# Changing an antibody Fv against a bacterial DUF951 domain-containing protein

Target, a bacterial DUF951 domain-containing protein: MPALPEISEGDVYRMRRQHPCGGWEWSVFRTGADIGMECLTCKRRVMVDRRRFESRARTLVRTADV

Starting Fv, numbered sequentially along VH and along VL: VH: EVKLEESGGGLVQPGGSMKLSCVASGITFSDYAFSWVRQSPEKGLEWVAEIQIKSLDYATHYAASVKGRFTISRDDSKSSVYLQMNNLRPEDTGIYYCTTYDWSEPDKPYWGQGTSLTVSS VL: DIVLTQSPASLAVSLGQRATISCRASESSNSKIKLAPNWFQQRPGQPPKLLIYAASNLVSGVPARFSGSGSGTDFSLNIHPMEEDDTAMYFCQQMYGSYWTFGGGTKLEIK

Predicted complex (target, then binder):
């Protein structure tokens, strides 16, 4: 399975499992050892370690502008 | 094994104050956001308050029914979450649970056994 | 605010039959939100236990006779076949932002 591309702030991912608010897509607002994610539906913010993020993300939906 | 243990409940008169504590073990406490949820026969389960982790600025959120009267706080060095409750009303009566939910592990919420609060004259 | 209305409030089901518990969401301000509530079981003297997360995802270790379905604002918890161990209170729960909302609960018991 190909490795995910480098994770950047502003990237939007569809997750493998739905958030209880009904949302699927989360934007990255912070990178590092921990990844900051914001649900695009309900604006919930969470911090997850990089390994957990990579196991939870299904697909990169769009990249940040730049 | 993860354990959340609440304490500090009891009997208090309307208008009084009470502080609840929740001590956590078996987890890396600083990685978790925490919530208080209460339960009464009349209203069932009701979310009360949340406090976020340090890297999210310890942000807090409250149910409208308790905003301005209750304060959630945490002390990561003691693996503890607190709920300061002021100007208590009879409708605040219930069992108060300390709980956590982690989106990255959505099928593993942790709940304590609860501490009982009675607000009665 | 999102309000979760459960029905029925109380349900008696014969062993081996199907129990169906309904959870309906209503919104005060946003008609485009698609919800995915969790389902909890609570036995007397115990805290709630998660059975289903995000509408239909069965939690590891929960028996396969539990299932969740629905979309939009109408959701159901199904138990089939009903067993003695399933006597409990059941709650649906919605999370939105930092806020949680619970249904009023359904008492399920053996007929």
């Amino acid at each position: 399975m190909p490795a995910l591309p480098e994770i950047s702030e502003g990237d939007v991912y569809r997750m493998r499992r739905q958030h209880p608010c009904g949302g699927w897509e989360w934007s990255v607002f912070r990178t590092g050892a921990d990844i900051g994610m914001e649900c695009l539906t309900c604006k919930r913010r969470v911090m997850v370690d990089r390994r957990r993020f990579e196991s939870r993300a299904r697909t990169l939906v769009r990249t940040a502008d730049v | 094994e993860v354990k959340l243990e609440e304490s500090g409940g009891g009997l208090v008169q309307p208008g009084g104050s009470m502080k609840l504590s929740c001590v956590a073990s078996g987890i890396t406490f600083s990685d978790y956001a925490f919530s208080w949820v209460r339960q009464s026969p009349e209203k069932g389960l009701e979310w009360v308050a949340e406090i976020q982790i340090k890297s999210l600025d310890y942000a807090t959120h409250y149910a409208a029914s308790v905003k301005g009267r209750f304060t959630i706080s945490r002390d990561d060095s003691k693996s503890s979450v607190y709920l300061q409750m002021n100007n208590l009303r009879p409708e605040d009566t219930g069992i108060y649970y300390c709980t956590t939910y982690d989106w990255s592990e959505p099928d593993k919420p942790y709940w304590g056994q609860g501490t009982s609060l009675t607000v009665s004259s | 605010d999102i309000v979760l209305t459960q029905s029925p409030a109380s349900l008696a089901v014969s062993l081996g039959q199907r129990a169906t518990i309904s959870c309906r969401a209503s919104e005060s301000s946003n008609s485009k939100i698609k919800l995915a509530p969790n389902w909890f079981q609570q036995r007397p003297g115990q805290p709630p236990k998660l059975l289903i997360y995000a509408a239909s995802n069965l939690v590891s270790g929960v028996p396969a006779r539990f299932s969740g379905s629905g979309s939009g604002t109408d959701f159901s918890l199904n138990i089939h076949p009903m067993e003695e161990d399933d006597t409990a209170m059941y709650f649906c729960q919605q999370m939105y932002g930092s806020y949680w909302t619970f249904g009023g609960g359904t008492k399920l018991e053996i007929k």

Nothing here is measured: every structure and every effect on binding is a prediction.

## Step 1: VH E50R

Predicted affinity drops sharply after VH E50R. In CDR-H2, E50 forms a salt bridge with the target's R44, and with arginine in its place the Fv has no reliably modelled position on the target. The likely cause is that attraction has become repulsion between two positive charges. The starting design remains the template.

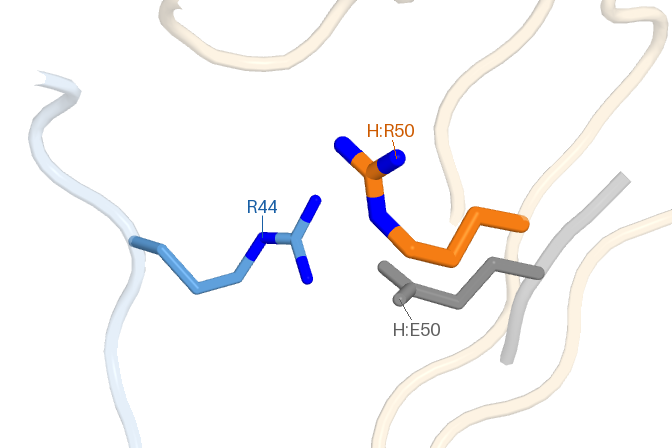
VH E50R and target R44, with the old side chain in gray, the new one in orange and the target in blue. Dashes in these pictures mark polar contacts in a single prediction; the text goes by what most predictions agree on, which may be fewer bonds.

## Step 2: VH E105D

If the binder takes on VH E105D, it will likely engage the target better. The glutamate in CDR-H3 only grazes target R52 and R56, while the shorter aspartate forms a salt bridge with R17.

The surroundings shift too. VH P106 settles against R17 and P20, and VL Y53 against Q18, while VL A36 loses its contacts with Q18 and P20. The gain may owe as much to this repacking as to the charge pair. E105D joins the template.

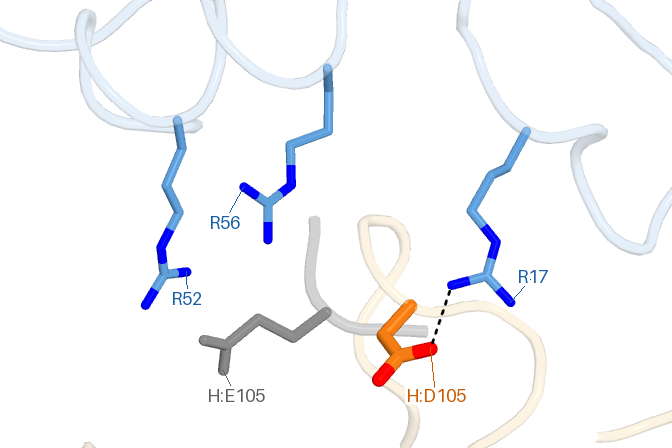
VH E105D with target R17, R52 and R56.

## Step 3: VL Y96R

With VL Y96R in place, predicted binding stays about level. The CDR-L3 tyrosine rests against target C42, which the arginine hardly reaches. That packing seems to contribute little, and the template keeps its tyrosine.

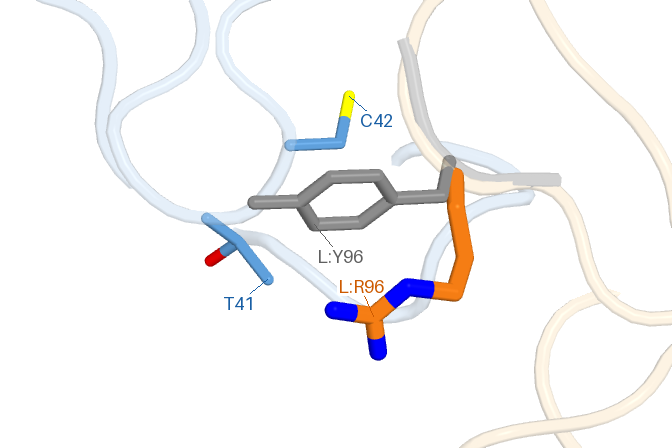
VL Y96R beside target T41 and C42.

## Step 4: VL S31K and A36P

Together, VL S31K and A36P help predicted binding. Both lie in CDR-L1. Position 31 makes no lasting contact as serine or lysine. At 36, an alanine that skims target P20, C21 and G22 becomes a proline that packs against C21 and G22, although VL Q94 and M95 give up contacts with C21.

Proline offers a compact nonpolar ring and restricts the backbone, which could suit this target loop. Neither change is tested alone, so the credit belongs to the pair, and both enter the template.

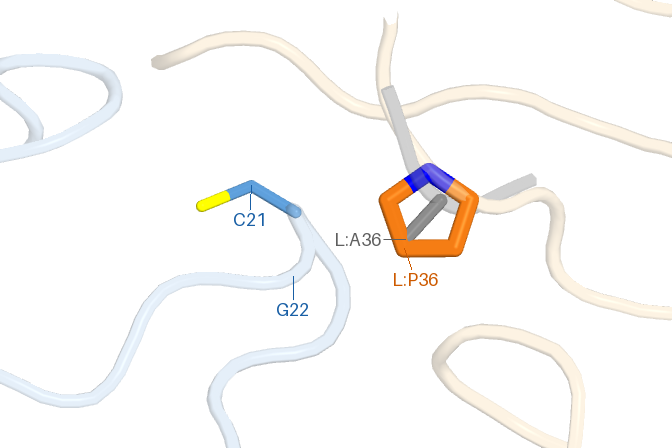
VL A36P against target C21 and G22.

## Step 5: VH D105T and VL P36L

Introduced into the template, VH D105T and VL P36L greatly loosen modelled binding. Threonine lacks the charge for the salt bridge with target R17 and only brushes R56. Leucine still packs against G22 but trades packing on C21 for a backbone hydrogen bond.

Elsewhere, VL N38 and G97 lose hydrogen bonds to P20 and R44, and VH L56 leaves R45. The disturbance is broad and cannot be assigned to one change. Both are dropped.

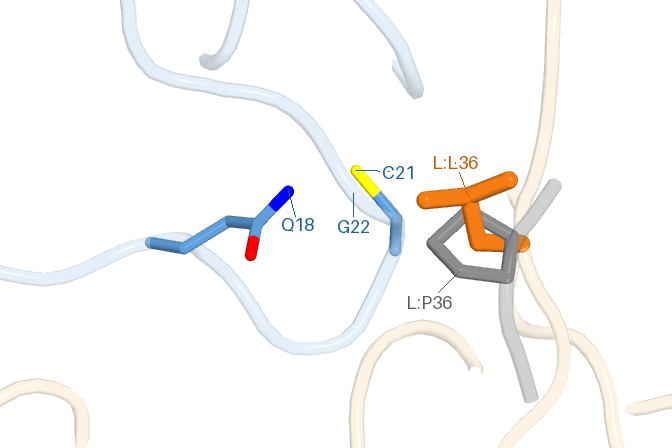
VL P36L near target Q18, C21 and G22.

## Step 6: VL N38Y and Y96F

Computed affinity is much reduced after VL N38Y and Y96F. In CDR-L1, N38 packs against target P20 and hydrogen-bonds to its backbone. The larger tyrosine spreads over P20 and C21 and bonds to the C21 backbone instead. F96 keeps C42 and adds K43.

Other contacts form as well, but VL P36 loses G22, and VL Y53 and A54 both lose Q18. The bulk at 38 may displace the target loop, though the two changes are not separated. Neither is kept.

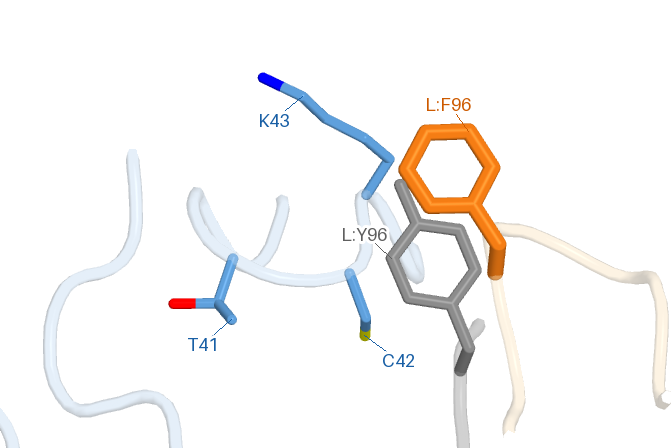
VL Y96F with target T41, C42 and K43.

## Step 7: VH D107S and VL Y96L

A binder carrying VH D107S and VL Y96L is expected to engage the target less well. D107 in CDR-H3 forms a salt bridge with target R17, which the neutral serine scarcely contacts. Leucine packs against C42 as tyrosine does. The missing charge pair is the more likely cause, and the template stands.

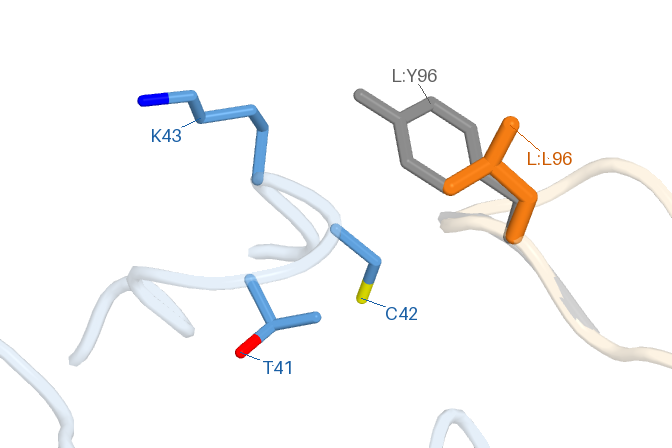
VL Y96L next to target T41, C42 and K43.

## Step 8: VH P109W

With VH P109W in place, predicted binding rises. The proline in CDR-H3 has no consistent contact with the target, whereas tryptophan reaches P20. An aromatic ring makes a good partner for the nonpolar ring of a proline.

VH Y101 also gains a hydrogen bond to R44 and VH D102 a salt bridge with R56, while VH S104 loses its backbone bond to R56. Added packing and a resettled loop probably both contribute. P109W is carried forward.

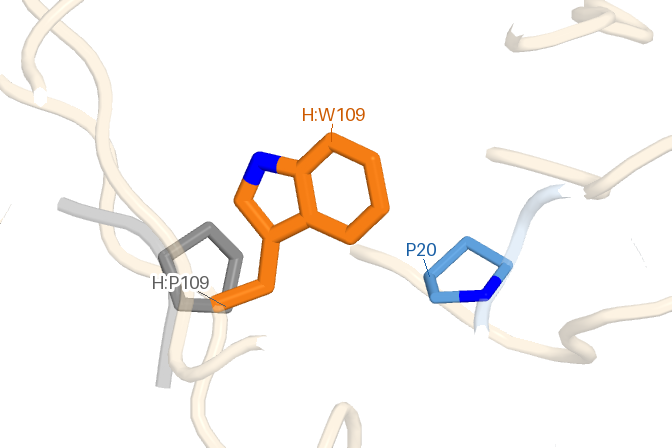
VH P109W against target P20.

## Step 9: VH S104E and VL P36I

The combination of VH S104E and VL P36I hurts predicted binding. In CDR-H3, glutamate turns serine's hydrogen bond with target R56 into a salt bridge, but VH D102 loses its own bridge to that arginine. Isoleucine holds G22 and lets go of C21, and both VH Y101 and VL G97 lose hydrogen bonds to R44.

The new charge pair seems merely to replace an existing one while other contacts slip. The pair is set aside.

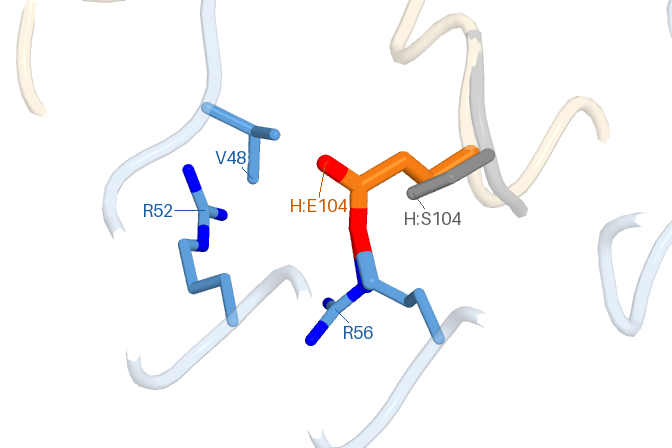
VH S104E with target V48, R52 and R56.

## Step 10: VH D105N and VL N38T

Added to the template, VH D105N and VL N38T roughly preserve modelled binding. In this template D105 only grazes target R17 and R56, and asparagine does the same, so there is no salt bridge to lose. Threonine gives up N38's hydrogen bond and most of its contact with P20, while VL A54 picks up packing there.

Neither the charge at 105 nor the bond from 38 appears essential in this setting. The template is unchanged.

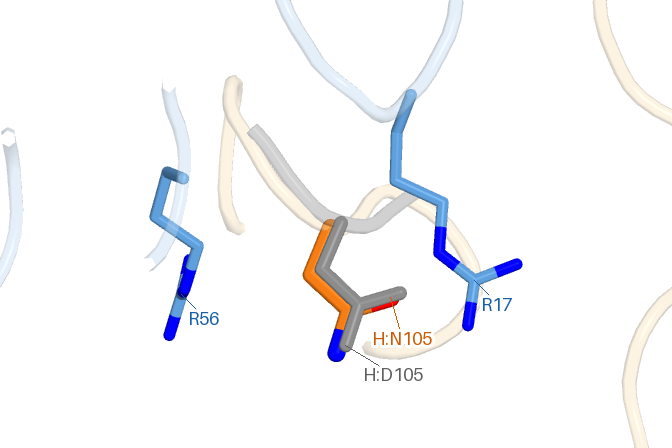
VH D105N near target R17 and R56.

## Step 11: VL A54Y

Predicted affinity is far lower after VL A54Y. The small CDR-L2 alanine sits against target Q18, but tyrosine lies against C21 and G22 instead. VH contacts shift in turn: P106 moves from P20 to R17, Y101 loses R44 and L56 loses R45, while S55 and W103 gain packing on M47 and M37.

The ring probably cannot fit without shifting the Fv on the target. Alanine stays.

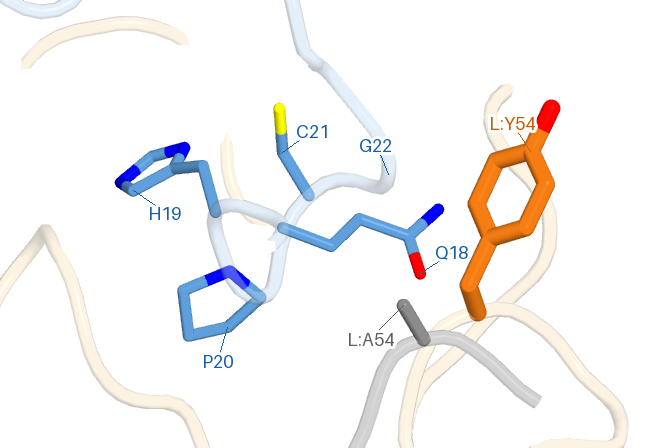
VL A54Y along the target loop from Q18 to G22.

## Step 12: VH S55R

If the binder takes on VH S55R, its engagement will likely be much the same. This CDR-H2 position keeps its backbone hydrogen bond to target R30. Arginine adds packing against D34 and M47 and a salt bridge with D34, but also brings its positive charge close to R30. Attraction and repulsion may cancel, and the change is not adopted.

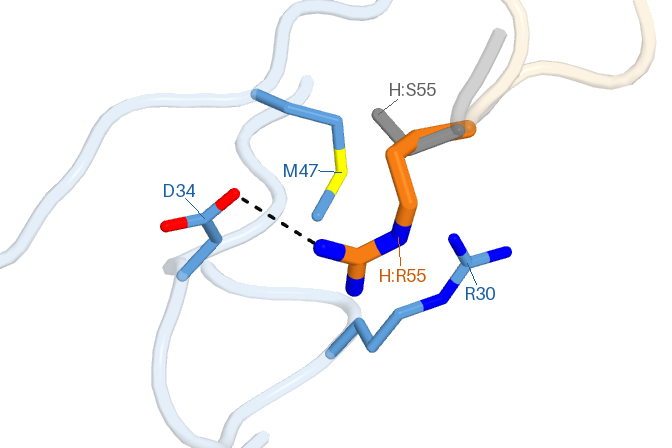
VH S55R among target R30, D34 and M47.

## Step 13: VH I53T

With VH I53T in place, computed binding holds roughly steady. Isoleucine in CDR-H2 packs against target M47, a contact the smaller, more polar threonine does not sustain. VH S55 moves against M47, perhaps compensating, while VH L56 loses F29. The template retains isoleucine.

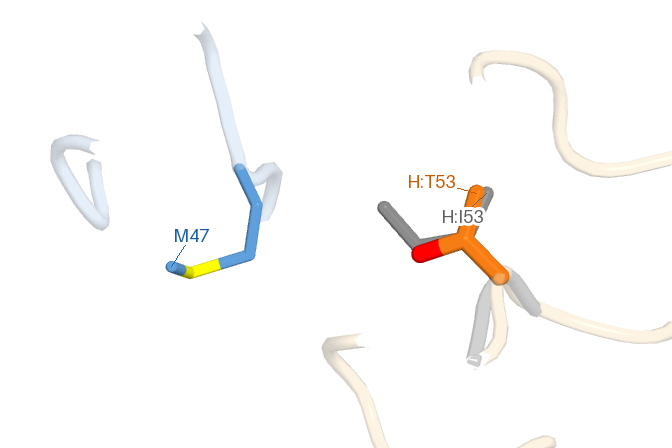
VH I53T beside target M47.

## Step 14: VL M95I

VL M95I neither clearly helps nor hurts predicted binding. Methionine in CDR-L3 spans target P20 and C21, while the shorter, branched isoleucine covers only C21. VH Y101 also loses its hydrogen bond to R44. These contacts appear dispensable here, but nothing is gained, so methionine stays.

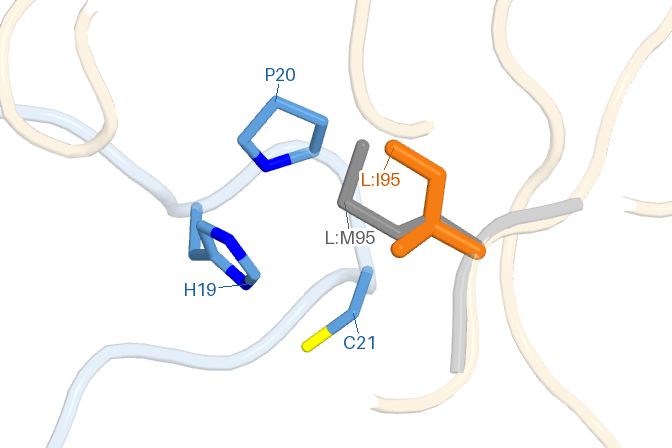
VL M95I with target H19, P20 and C21.

## Step 15: VH P106Q and VL Y96T

Built into the template, VH P106Q and VL Y96T weaken modelled binding severely. Glutamine keeps proline's packing against target P20 and adds a hydrogen bond to the Q18 backbone. Threonine makes only faint contact with C42, and neighbouring VL G97 loses its backbone bond to R44.

These few differences do not fully explain so large a drop. Removing the proline may make CDR-H3 less well ordered, but that change is not isolated. Both are discarded.

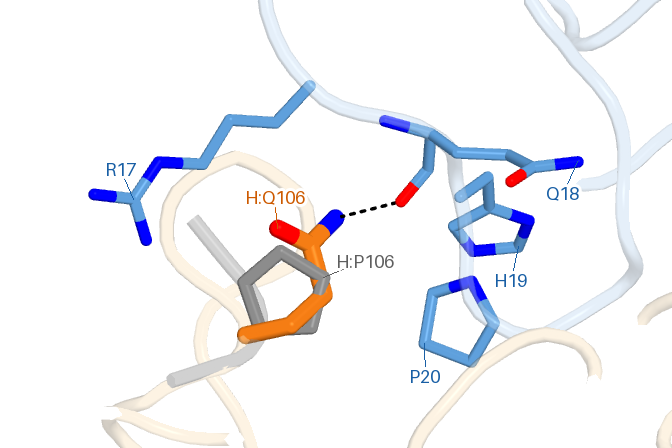
VH P106Q along target R17, Q18, H19 and P20.

## Step 16: VL Y96L

Predicted affinity is essentially unchanged after VL Y96L alone. Leucine packs against target C42 just as tyrosine does, so an aromatic ring seems unnecessary. This points to VH D107S as the source of the loss in step 7, although the template has since gained VH W109. Tyrosine is retained.

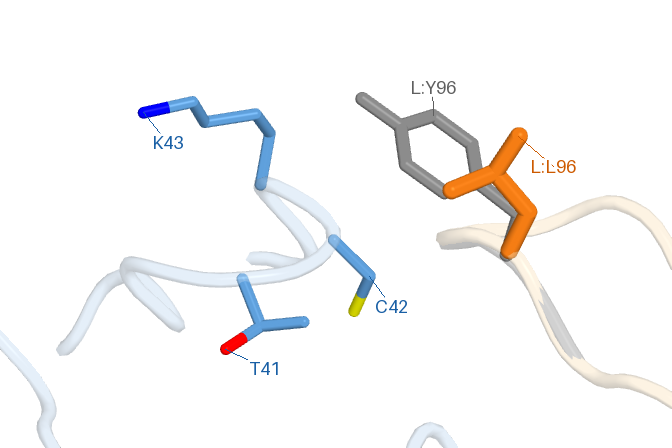
VL Y96L with target T41, C42 and K43.

## Step 17: VL L35A

With VL L35A, the binder is expected to hold the target about as well as before. The CDR-L1 leucine only skims target C21 and T41, and alanine still skims C21. Trimming such a marginal side chain apparently costs little. The template stays as it is.

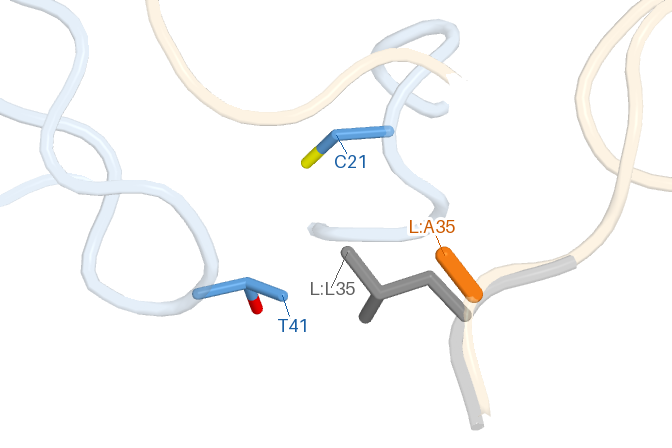
VL L35A near target C21 and T41.

## Step 18: VL M95S and S98I

With VL M95S and S98I in place, predicted binding falls. Serine at 95 keeps target C21 but not P20, and position 98 goes from brushing R44 to brushing C42. Between them in CDR-L3, Y96 loses C42 and G97 loses its backbone bond to R44.

M95I also gives up P20 without a clear penalty, so a shift in the loop is a likelier explanation than that contact alone. Neither change is kept.

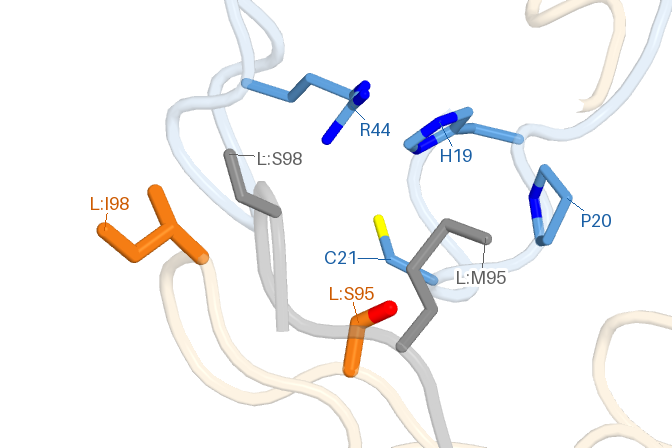
VL M95S and S98I with target H19, P20, C21 and R44.

## The resulting design

The best design is the template from step 8, carrying VH E105D and P109W with VL S31K and A36P. It is predicted to bind far better than the starting Fv, with a confidently modelled interface.

Final sequence: VH: EVKLEESGGGLVQPGGSMKLSCVASGITFSDYAFSWVRQSPEKGLEWVAEIQIKSLDYATHYAASVKGRFTISRDDSKSSVYLQMNNLRPEDTGIYYCTTYDWSDPDKWYWGQGTSLTVSS VL: DIVLTQSPASLAVSLGQRATISCRASESSNKKIKLPPNWFQQRPGQPPKLLIYAASNLVSGVPARFSGSGSGTDFSLNIHPMEEDDTAMYFCQQMYGSYWTFGGGTKLEIK

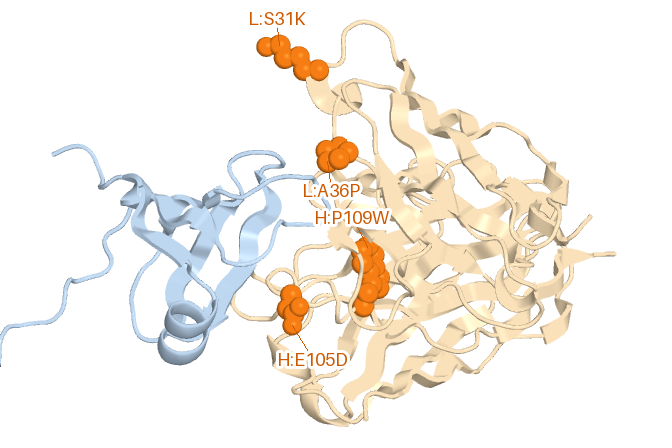
The final complex, with the target in pale blue, the binder in pale orange and the side chains that differ from the start as orange spheres.

## What this target wants from a binder

The predictions favor acidic side chains facing the target's arginines: VH E50 at R44, D107 at R17 and, though it is never varied, D102 at R56. At VH 105, aspartate does better than glutamate, but its charge appears optional in the final design.

They also favor close packing around the target loop from Q18 to G22. That means a large aromatic at VH 109 and a small residue at VL 54. Proline is the best-supported choice at VH 106 and VL 36, though that evidence comes from paired changes.

The main hydrophobic contacts come from VH W103, against M15, W26, V46 and V48, and VH L56, against F29 and R45 to M47. Neither is varied, so their importance is inferred from the structure. VH 53 and 55 and VL 35, 95 and 96 each tolerate at least one substitution.

The things to avoid are a positive charge at VH 50, bulk at VL 54 and probably VL 38, and changes that break the backbone bond from VL G97 to R44, whose loss accompanies weaker predicted binding each time. A new contact is of little use if making it displaces the ones already there.